Q: The target is a globin-sensor domain-containing protein from Oceanospirillaceae, possibly a single domain of it.

Target sequence: MTNALSNSSLHTPVPELAIEQQTLSNFEALEKLIREYTGSAPRGDLINDYVDRGIELAADAGMKGFTRLQESWLRRIYTTLRDTGLNSSRSEAWRSICLESLYQPFFALTHIYRERPHGRYCLRSMNREMQIISHYII

Starting minibinder: MTFKEVEKELREIFKNVPKGSKEQADKAKELAEKLFGSDDKEITSLAQRLFALVPAAKADSKTFLKKLEEVLRIILKDLEE

The two are predicted to dock like this:
């Protein structure tokens, strides 16, 4: 995250890694929209915003040295997208884009588990699940 | 771990450890690890919100701790309602 040209350039440089209350509220609102969406249009914009925001929260935690917090954010994104994409009451287009978006939190999580002492159980579990899920991605 | 226990531990870290030190940031990290080890979703959600709003300790440990206390008080007030 090296976005030095943020909107804050109008006043003073914003300190690197500052997360504000509105960022959290926006993330939670996007999460609710994704979980509750029942339309047939594959709203990739909602997915992209949600994943981007969640990855930013996780990256911020990692830069602060809080690896378990970083994991918890990524797990939250992964679980939301997985559960939505496996929900048979949702349109196939919506389910498919949710499941396709799992790769972003998945790879971030595998990176954490590869470096964690005794992380290989978590790695095996996630790899097995993604292999199963990959059969549902069109 | 309860919200009062979290506040007590933060006060002890803030009171007993040199301000702005790596030790202070490390102890705050240890506190976060205890919160994320809980199966309680409310505690995990509290920790996510609490530490997300705190700037990196490395950049300014005094601001880190001040913001942490502010955010904790806001979150605890919201949860009491």
């Amino acid at each position: 995250m090296t976005n030095a040209l943020s909107n804050s350039s109008l006043h003073t440089p914003v300190p690197e890694l500052a997360i504000e209350q509105q960022t959290l509220s926006n993330f939670e609102a996007l999460e609710k929209l994704i979980r509750e969406y029942t339309g047939s249009a594959p709203r990739g914009d909602l997915i992209n915003d949600y994943v981007d925001r969640g990855i930013e929260l996780a990256a911020d935690a990692g830069m602060k040295g809080f690896t378990r917090l970083q994991e918890s954010w990524l797990r939250r994104i992964y679980t939301t997208l997985r559960d939505t994409g496996l929900n048979s009451s949702r349109s196939e287009a919506w389910r498919s884009i949710c499941l396709e978006s799992l790769y972003q939190p998945f790879f971030a999580l595998t990176h954490i588990y590869r470096e964690r002492p005794h992380g290989r159980y978590c790695l095996r579990s996630m790899n097995r699940e993604m292999q199963i899920i990959s059969h549902y991605i069109i | 771990m309860t919200f009062k226990e979290v506040e007590k531990e933060l006060r002890e870290i803030f009171k007993n450890v040199p301000k702005g030190s790596k030790e202070q940031a490390d102890k705050a990290k240890e506190l976060a690890e205890k919160l994320f080890g809980s199966d309680d979703k409310e505690i995990t959600s509290l920790a996510q919100r609490l530490f997300a709003l705190v700037p990196a300790a490395k950049a300014d440990s005094k601001t880190f701790l001040k913001k942490l206390e502010e955010v904790l008080r806001i979150i605890l007030k919201d949860l009491e309602e």

A: Every structure and outcome here comes from computation, with no affinity measured.

Q: The first round mutates the binder with p.Glu33Met + p.Gln48Lys + p.Phe51Leu. Glu33 grazes target Arg68, Gln48 hydrogen-bonds to target Ser72 and Arg76, and Phe51 rests on target Phe66. What happens?

A: The variant ranks worse, with no reliable binding pose. Lysine near target Arg76 may be repelled, though its effect cannot be separated from the others.

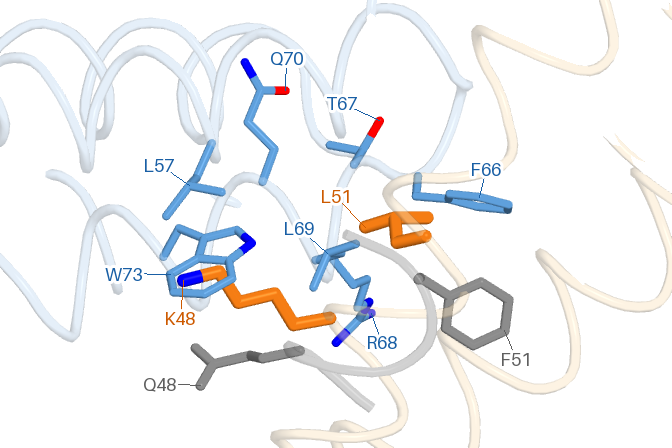
Binder p.Gln48Lys + p.Phe51Leu overlaid on the earlier pose near target Phe66 and Leu69, with old side chains gray, new ones orange and target residues blue. Each close-up shows one of several predicted models, with close polar atoms joined by dashes; the text counts only contacts that most of the models share.

Q: What about p.Glu33Arg + p.Phe51Asn + p.Phe64Tyr? Binder Phe64, in helix 4, has no steady target contact.

A: It is a poorer predicted binder, without a dependable pose. Possibly Arg33 repels target Arg68, or asparagine covers target Phe66 less well than a ring.

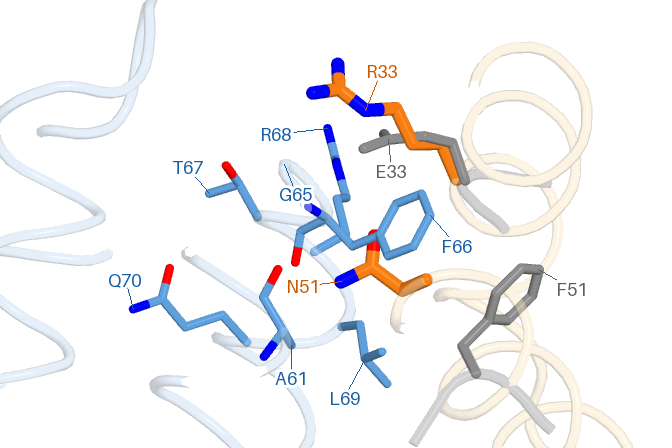
Binder p.Phe51Asn + p.Glu33Arg overlaid on the earlier pose near target Phe66 and Arg68.

Q: And p.Ala52Val + p.Lys66Pro? Ala52, in helix 3, brushes target Leu24 and Trp73, while binder Lys66 makes no steady contact.

A: The calculation disfavors the pair. The pose is uncertain, so contacts offer no explanation.

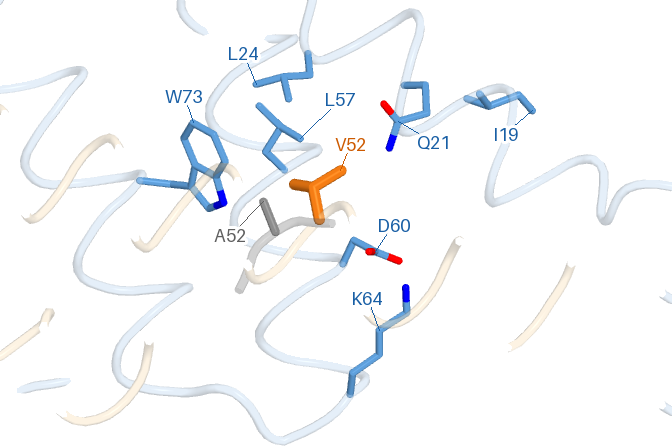
Binder p.Ala52Val near target Leu24 and Trp73.

Q: How does p.Gln48His + p.Phe51His fare? Besides its hydrogen bonds, Gln48 lies against target Leu69 and Trp73, and the Phe51 backbone bonds to target Lys64.

A: Together they are expected to hurt. No trustworthy pose emerges, and neither histidine can be singled out.

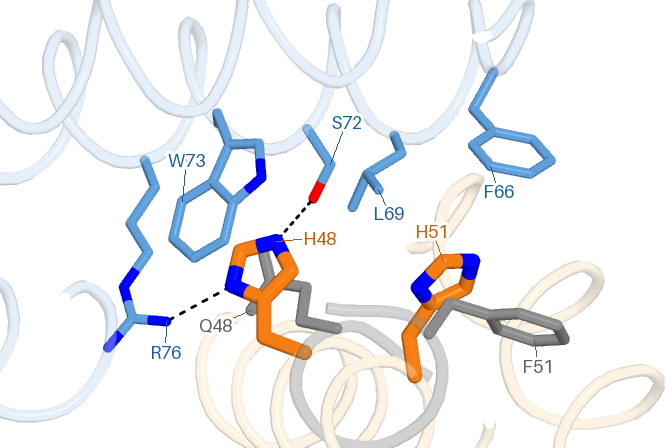
Binder p.Gln48His + p.Phe51His near target Phe66, Ser72 and Arg76.

Q: Next is p.Gln48His + p.Thr63Asn + p.Asp78Tyr. Of the old residues, only Gln48 steadily touches the target.

A: This ranks better and becomes the reference. His48 hydrogen-bonds to target Ser72 and Arg76 and packs against both and Trp73. Asn63 grazes target Leu17, and Tyr78 has no steady contact. The pose shifts, bringing binder Phe36 onto target Ser72 and taking binder Lys29 off target Phe66. Histidine plausibly suits this partly polar, partly aromatic patch, but the previous round shows it guarantees nothing.

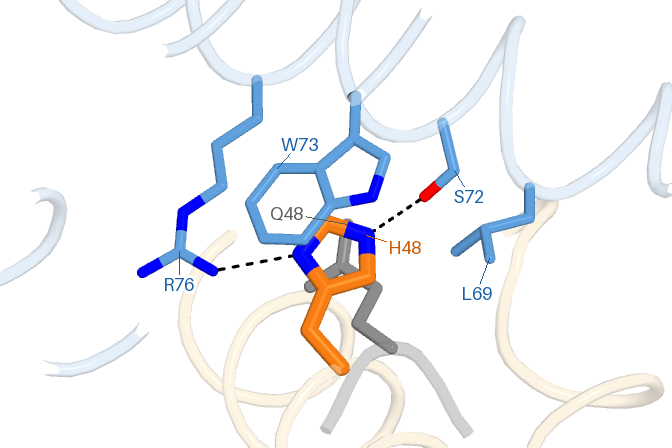
Binder p.Gln48His with target Ser72, Trp73 and Arg76.

Q: Then p.Gly37Asp + p.His48Asn + p.Phe51His? Loop residue Gly37 has no steady contact, His48 holds target Ser72 and Arg76, and Phe51 now covers target Phe66 and Leu69.

A: A large predicted loss follows, with no convincing pose. Asparagine may be too small to replace His48, or the loop may need glycine's flexibility.

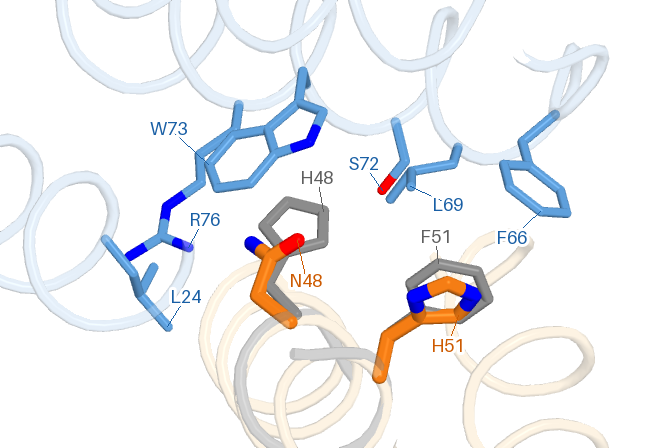
Binder p.His48Asn + p.Phe51His overlaid on the earlier pose near target Leu69 and Trp73.

Q: What of p.Arg49Tyr + p.Ala52Gly + p.Leu53Ile, all in helix 3? Arg49 forms a salt bridge with target Glu28, Ala52 skims target Leu17, Glu20 and Leu24, and Leu53 skims target Gln21.

A: The variant ranks far worse and cannot be placed reliably. Tyrosine lacks the charge for that salt bridge, and glycine may weaken the helix.

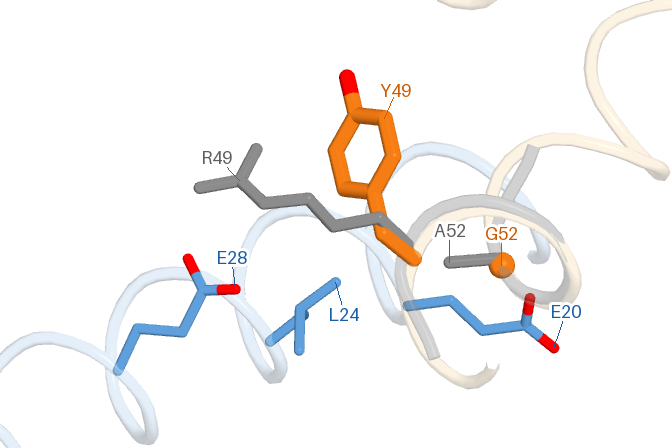
Binder p.Arg49Tyr + p.Ala52Gly overlaid on the earlier pose near target Glu20, Leu24 and Glu28.

Q: And p.Phe36Tyr + p.Ser45Asn + p.Arg49Gln? Phe36, in helix 2, lies on target Arg68, Leu69 and Ser72. Ser45 grazes target Glu28 and Arg76, and Arg49 pairs with that glutamate.

A: They are strongly disfavored by the calculation, leaving the pose unresolved. Losing the charge at 49 is again a suspect, as is crowding from tyrosine's hydroxyl.

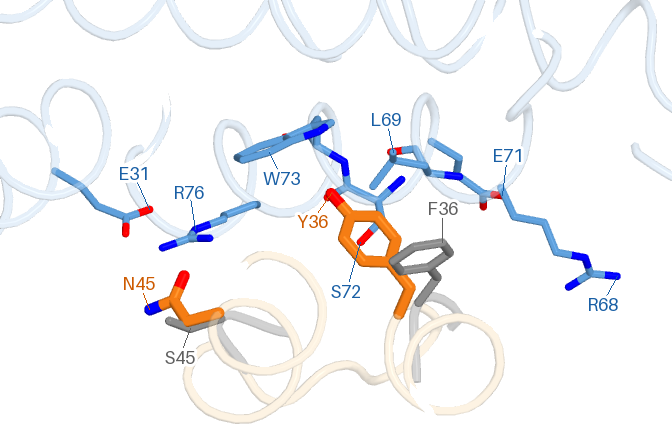
Binder p.Phe36Tyr + p.Ser45Asn overlaid on the earlier pose near target Leu69, Ser72 and Arg76.

Q: How about p.Lys41Arg + p.Phe51His? Lys41, in helix 3, just reaches target Asp83, and Phe51 covers target Phe66 and Leu69.

A: This better predicted binder becomes the reference. His51 keeps both packing partners, Arg41 lies against target Arg35 despite their like charges, and binder Lys29 returns to target Phe66. Arginines can stack, which may offset repulsion. His51 also appears in two losing variants, so its value may depend on accompanying residues.

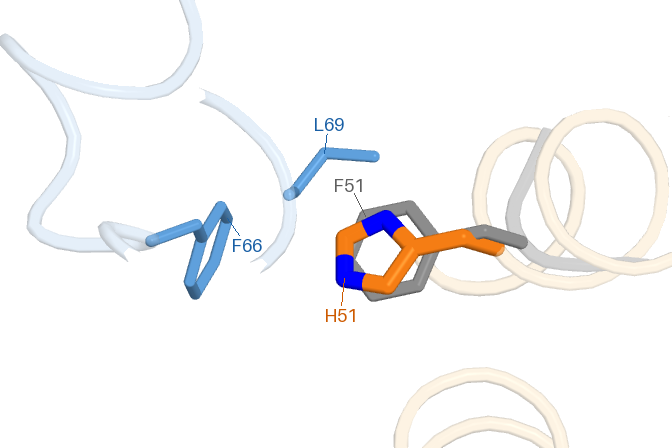
Binder p.Phe51His against target Phe66 and Leu69.

Q: Next comes p.His48Gln + p.His51Gln + p.Ala59Lys. His48 bonds to target Ser72 and Arg76, His51 sits on target Phe66 and Leu69, and Ala59 touches target Val14.

A: These are expected to hurt badly, and no credible pose remains. Removing both rings may cost packing, or lysine may fit poorly beside the valine.

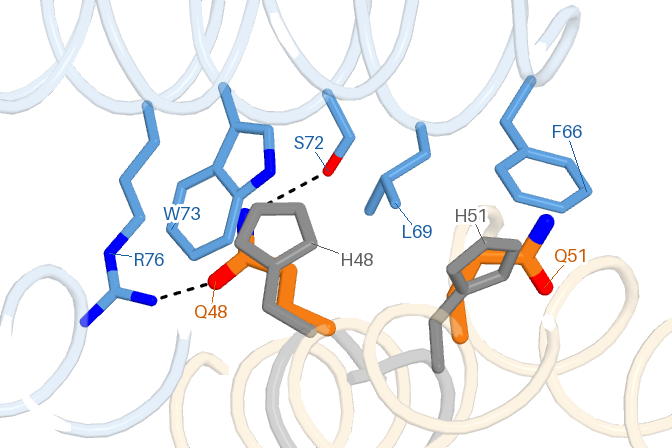
Binder p.His48Gln + p.His51Gln near target Phe66, Leu69 and Trp73.

Q: What follows from p.Arg41Trp + p.Ser45Pro + p.Ala52His? Arg41 leans on target Arg35, Ser45 brushes target Glu28 and Arg76, and Ala52 lightly touches the surface around target Leu24.

A: The result is a much poorer predicted binder. Yet Trp41, Pro45 and His52 pack on target Arg35, Arg76 and Leu24 respectively, and binder Asp39 gains a salt bridge to target Arg75. These contacts do not explain the loss, though proline could distort helix 3.

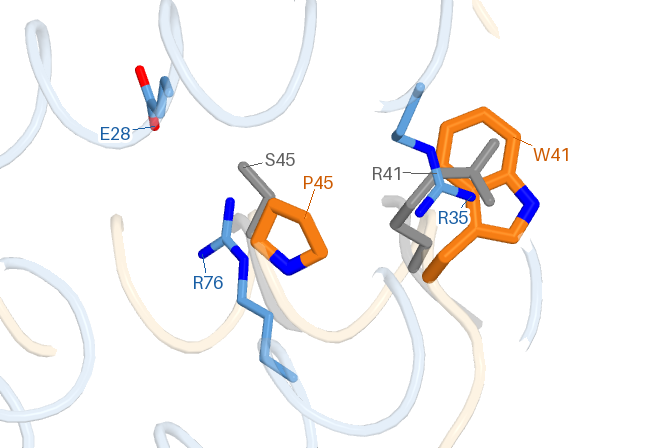
Binder p.Arg41Trp + p.Ser45Pro with target Arg35 and Arg76.

Q: And p.Arg49Glu + p.His51Val + p.Asn63Glu? Arg49 contacts target Leu24 and Glu28, His51 covers target Phe66 and Leu69, and loop residue Asn63 now rests on target Leu17.

A: The predicted loss is large, and the pose is unreliable. Glu49 would face another negative charge at target Glu28, and valine may cover too little at 51.

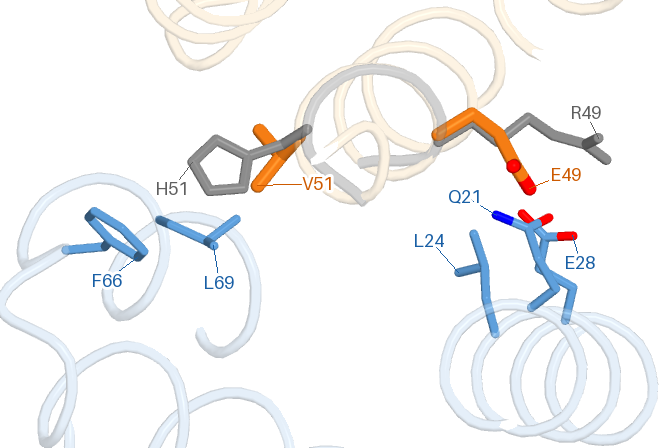
Binder p.His51Val + p.Arg49Glu overlaid on the earlier pose near target Glu28 and Phe66.

Q: Consider p.Phe36His + p.Thr44Ala + p.Arg49Ala. Phe36 packs around target Leu69, Thr44 grazes target Ser72 and Arg76, and Arg49 bridges to target Glu28.

A: It ranks far below the reference, with no settled pose. Alanine cannot make the salt bridge, and a more polar ring at 36 may suit the leucine less.

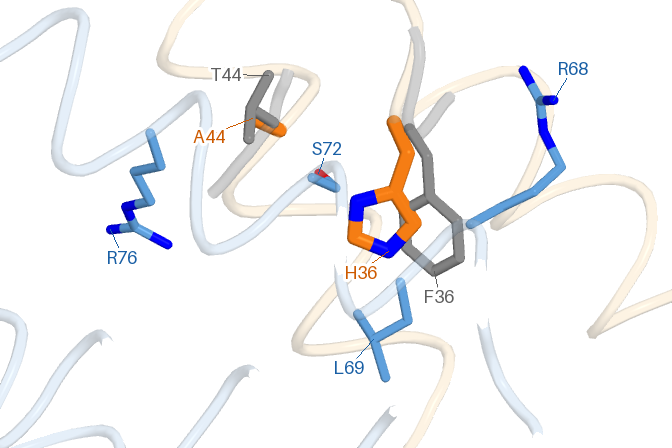
Binder p.Phe36His + p.Thr44Ala overlaid on the earlier pose near target Leu69 and Ser72.

Q: What about p.Phe3Leu + p.Ala52Val + p.Lys67Ala? Phe3 and Lys67 lack steady contacts, and Ala52 only skims target Leu17, Glu20, Gln21 and Leu24.

A: The calculation favors this set, making it the reference. Val52 packs on target Glu20 and Leu24, Ala67 grazes target Leu17, and Leu3 stays out of contact. As the pose shifts, binder Ser45 hydrogen-bonds to target Arg76, His48 meets target Leu69, and Leu53 meets target Leu17. Valine may fill space that alanine leaves, although its earlier loss alongside p.Lys66Pro suggests context matters.

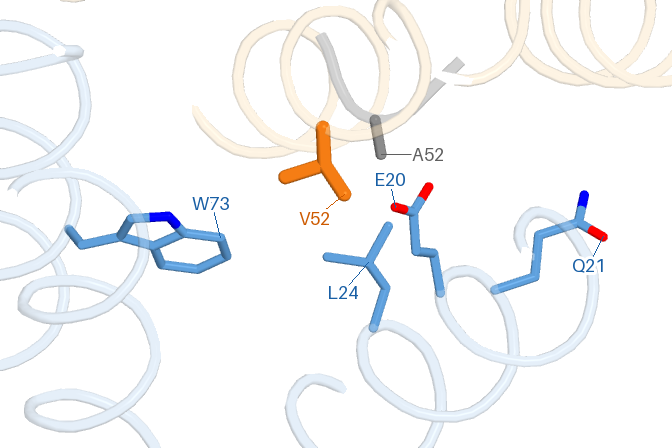
Binder p.Ala52Val against target Glu20 and Leu24.

Q: Then p.Gln24Glu + p.Lys29Leu + p.Lys66Pro? Binder Gln24 has no steady contact, Lys29 packs on target Phe66, and binder Lys66 brushes target Leu17.

A: This is a predicted gain, and all three carry forward. None of the new residues steadily touches the target, but binder Arg41 gains a salt bridge with target Asp83. Any benefit is probably indirect, and Pro66 has now appeared in both a loss and a gain.

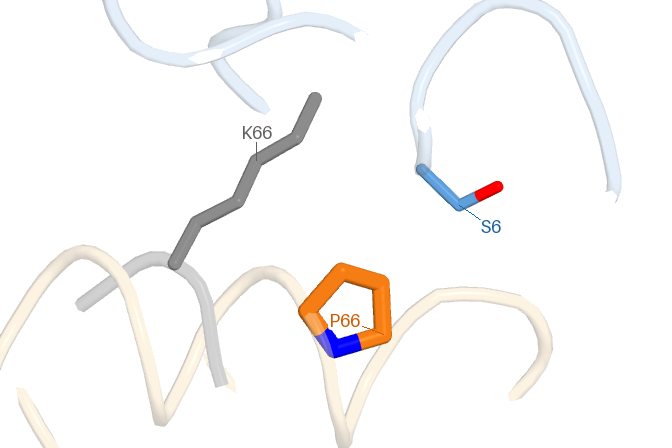
Binder p.Lys66Pro near target Ser6, with the old binder overlaid on the new pose.

Q: And p.Val52Arg + p.Ala67Gly + p.Ile74Tyr? Val52 sits on target Glu20 and Leu24, while Ala67 and Ile74, in helix 4, graze target Leu17 and Gln21 respectively.

A: The variant ranks much worse. Arg52 keeps that packing and adds a salt bridge to target Glu20, Gly67 loses contact, and Tyr74 grazes target Glu28. The pose shifts: binder Arg41 trades target Asp83 for Glu31, Lys62 reaches target Leu10, and Leu53 leaves target Leu17 and Glu20. The lost packing may outweigh the new bridge.

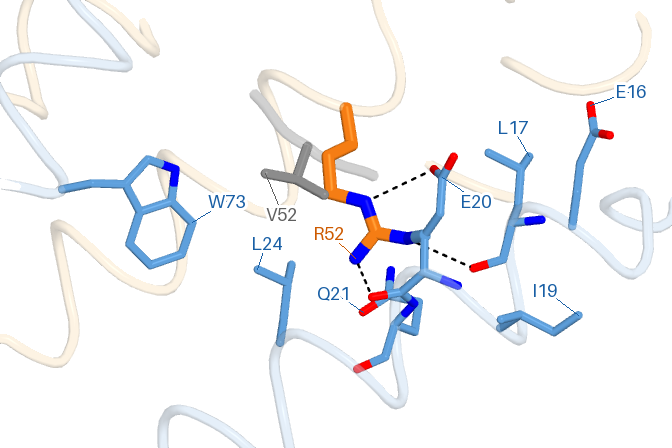
Binder p.Val52Arg with target Leu17, Glu20 and Leu24.

Q: Which design is best overall?

A: The one from round 15, which accumulates the mutations of rounds 5, 9, 14 and 15. It ranks far above the start, with a confidently predicted interface.

Final sequence: MTLKEVEKELREIFKNVPKGSKEEADKALELAEKLFGSDDREITSLAHRLHVLVPAAKADSKNFLPALEEVLRIILKYLEE

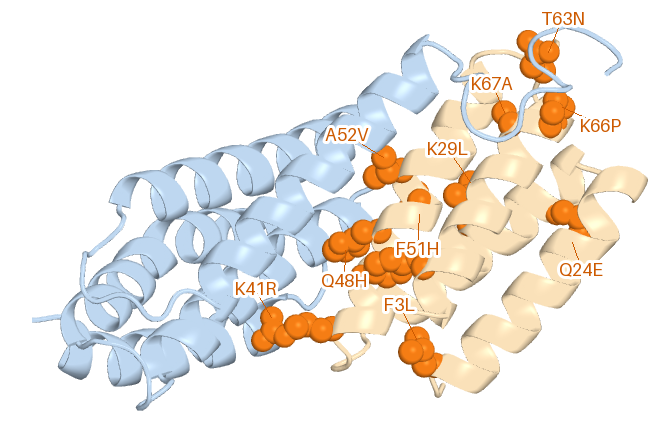
The final complex, with the target pale blue, the binder pale orange and side chains changed from the start as orange spheres.

Q: What does this target want from a binder?

A: The predictions favor an interface built mainly on helix 3. One side uses rings: His48 hydrogen-bonding to target Ser72 and Arg76 beside Trp73, His51 on target Phe66 and Leu69, and Phe36 from helix 2 on target Arg68, Leu69 and Ser72. The other uses aliphatic residues, with Val52, Leu53, Ala56 and Val71 covering the target patch of Leu17, Glu20, Gln21 and Leu24. Binder Arg49 and Arg41 supply positive charges for target Glu28 and Asp83, Ser45 bonds to target Arg76, and Asp60 rests on target Val14.

The calculations disfavor variants that replace Arg49 or Phe36, remove the ring at 51, or put glycine or a bulky residue at 52. Since every round combines mutations, these preferences are inferences about individual positions.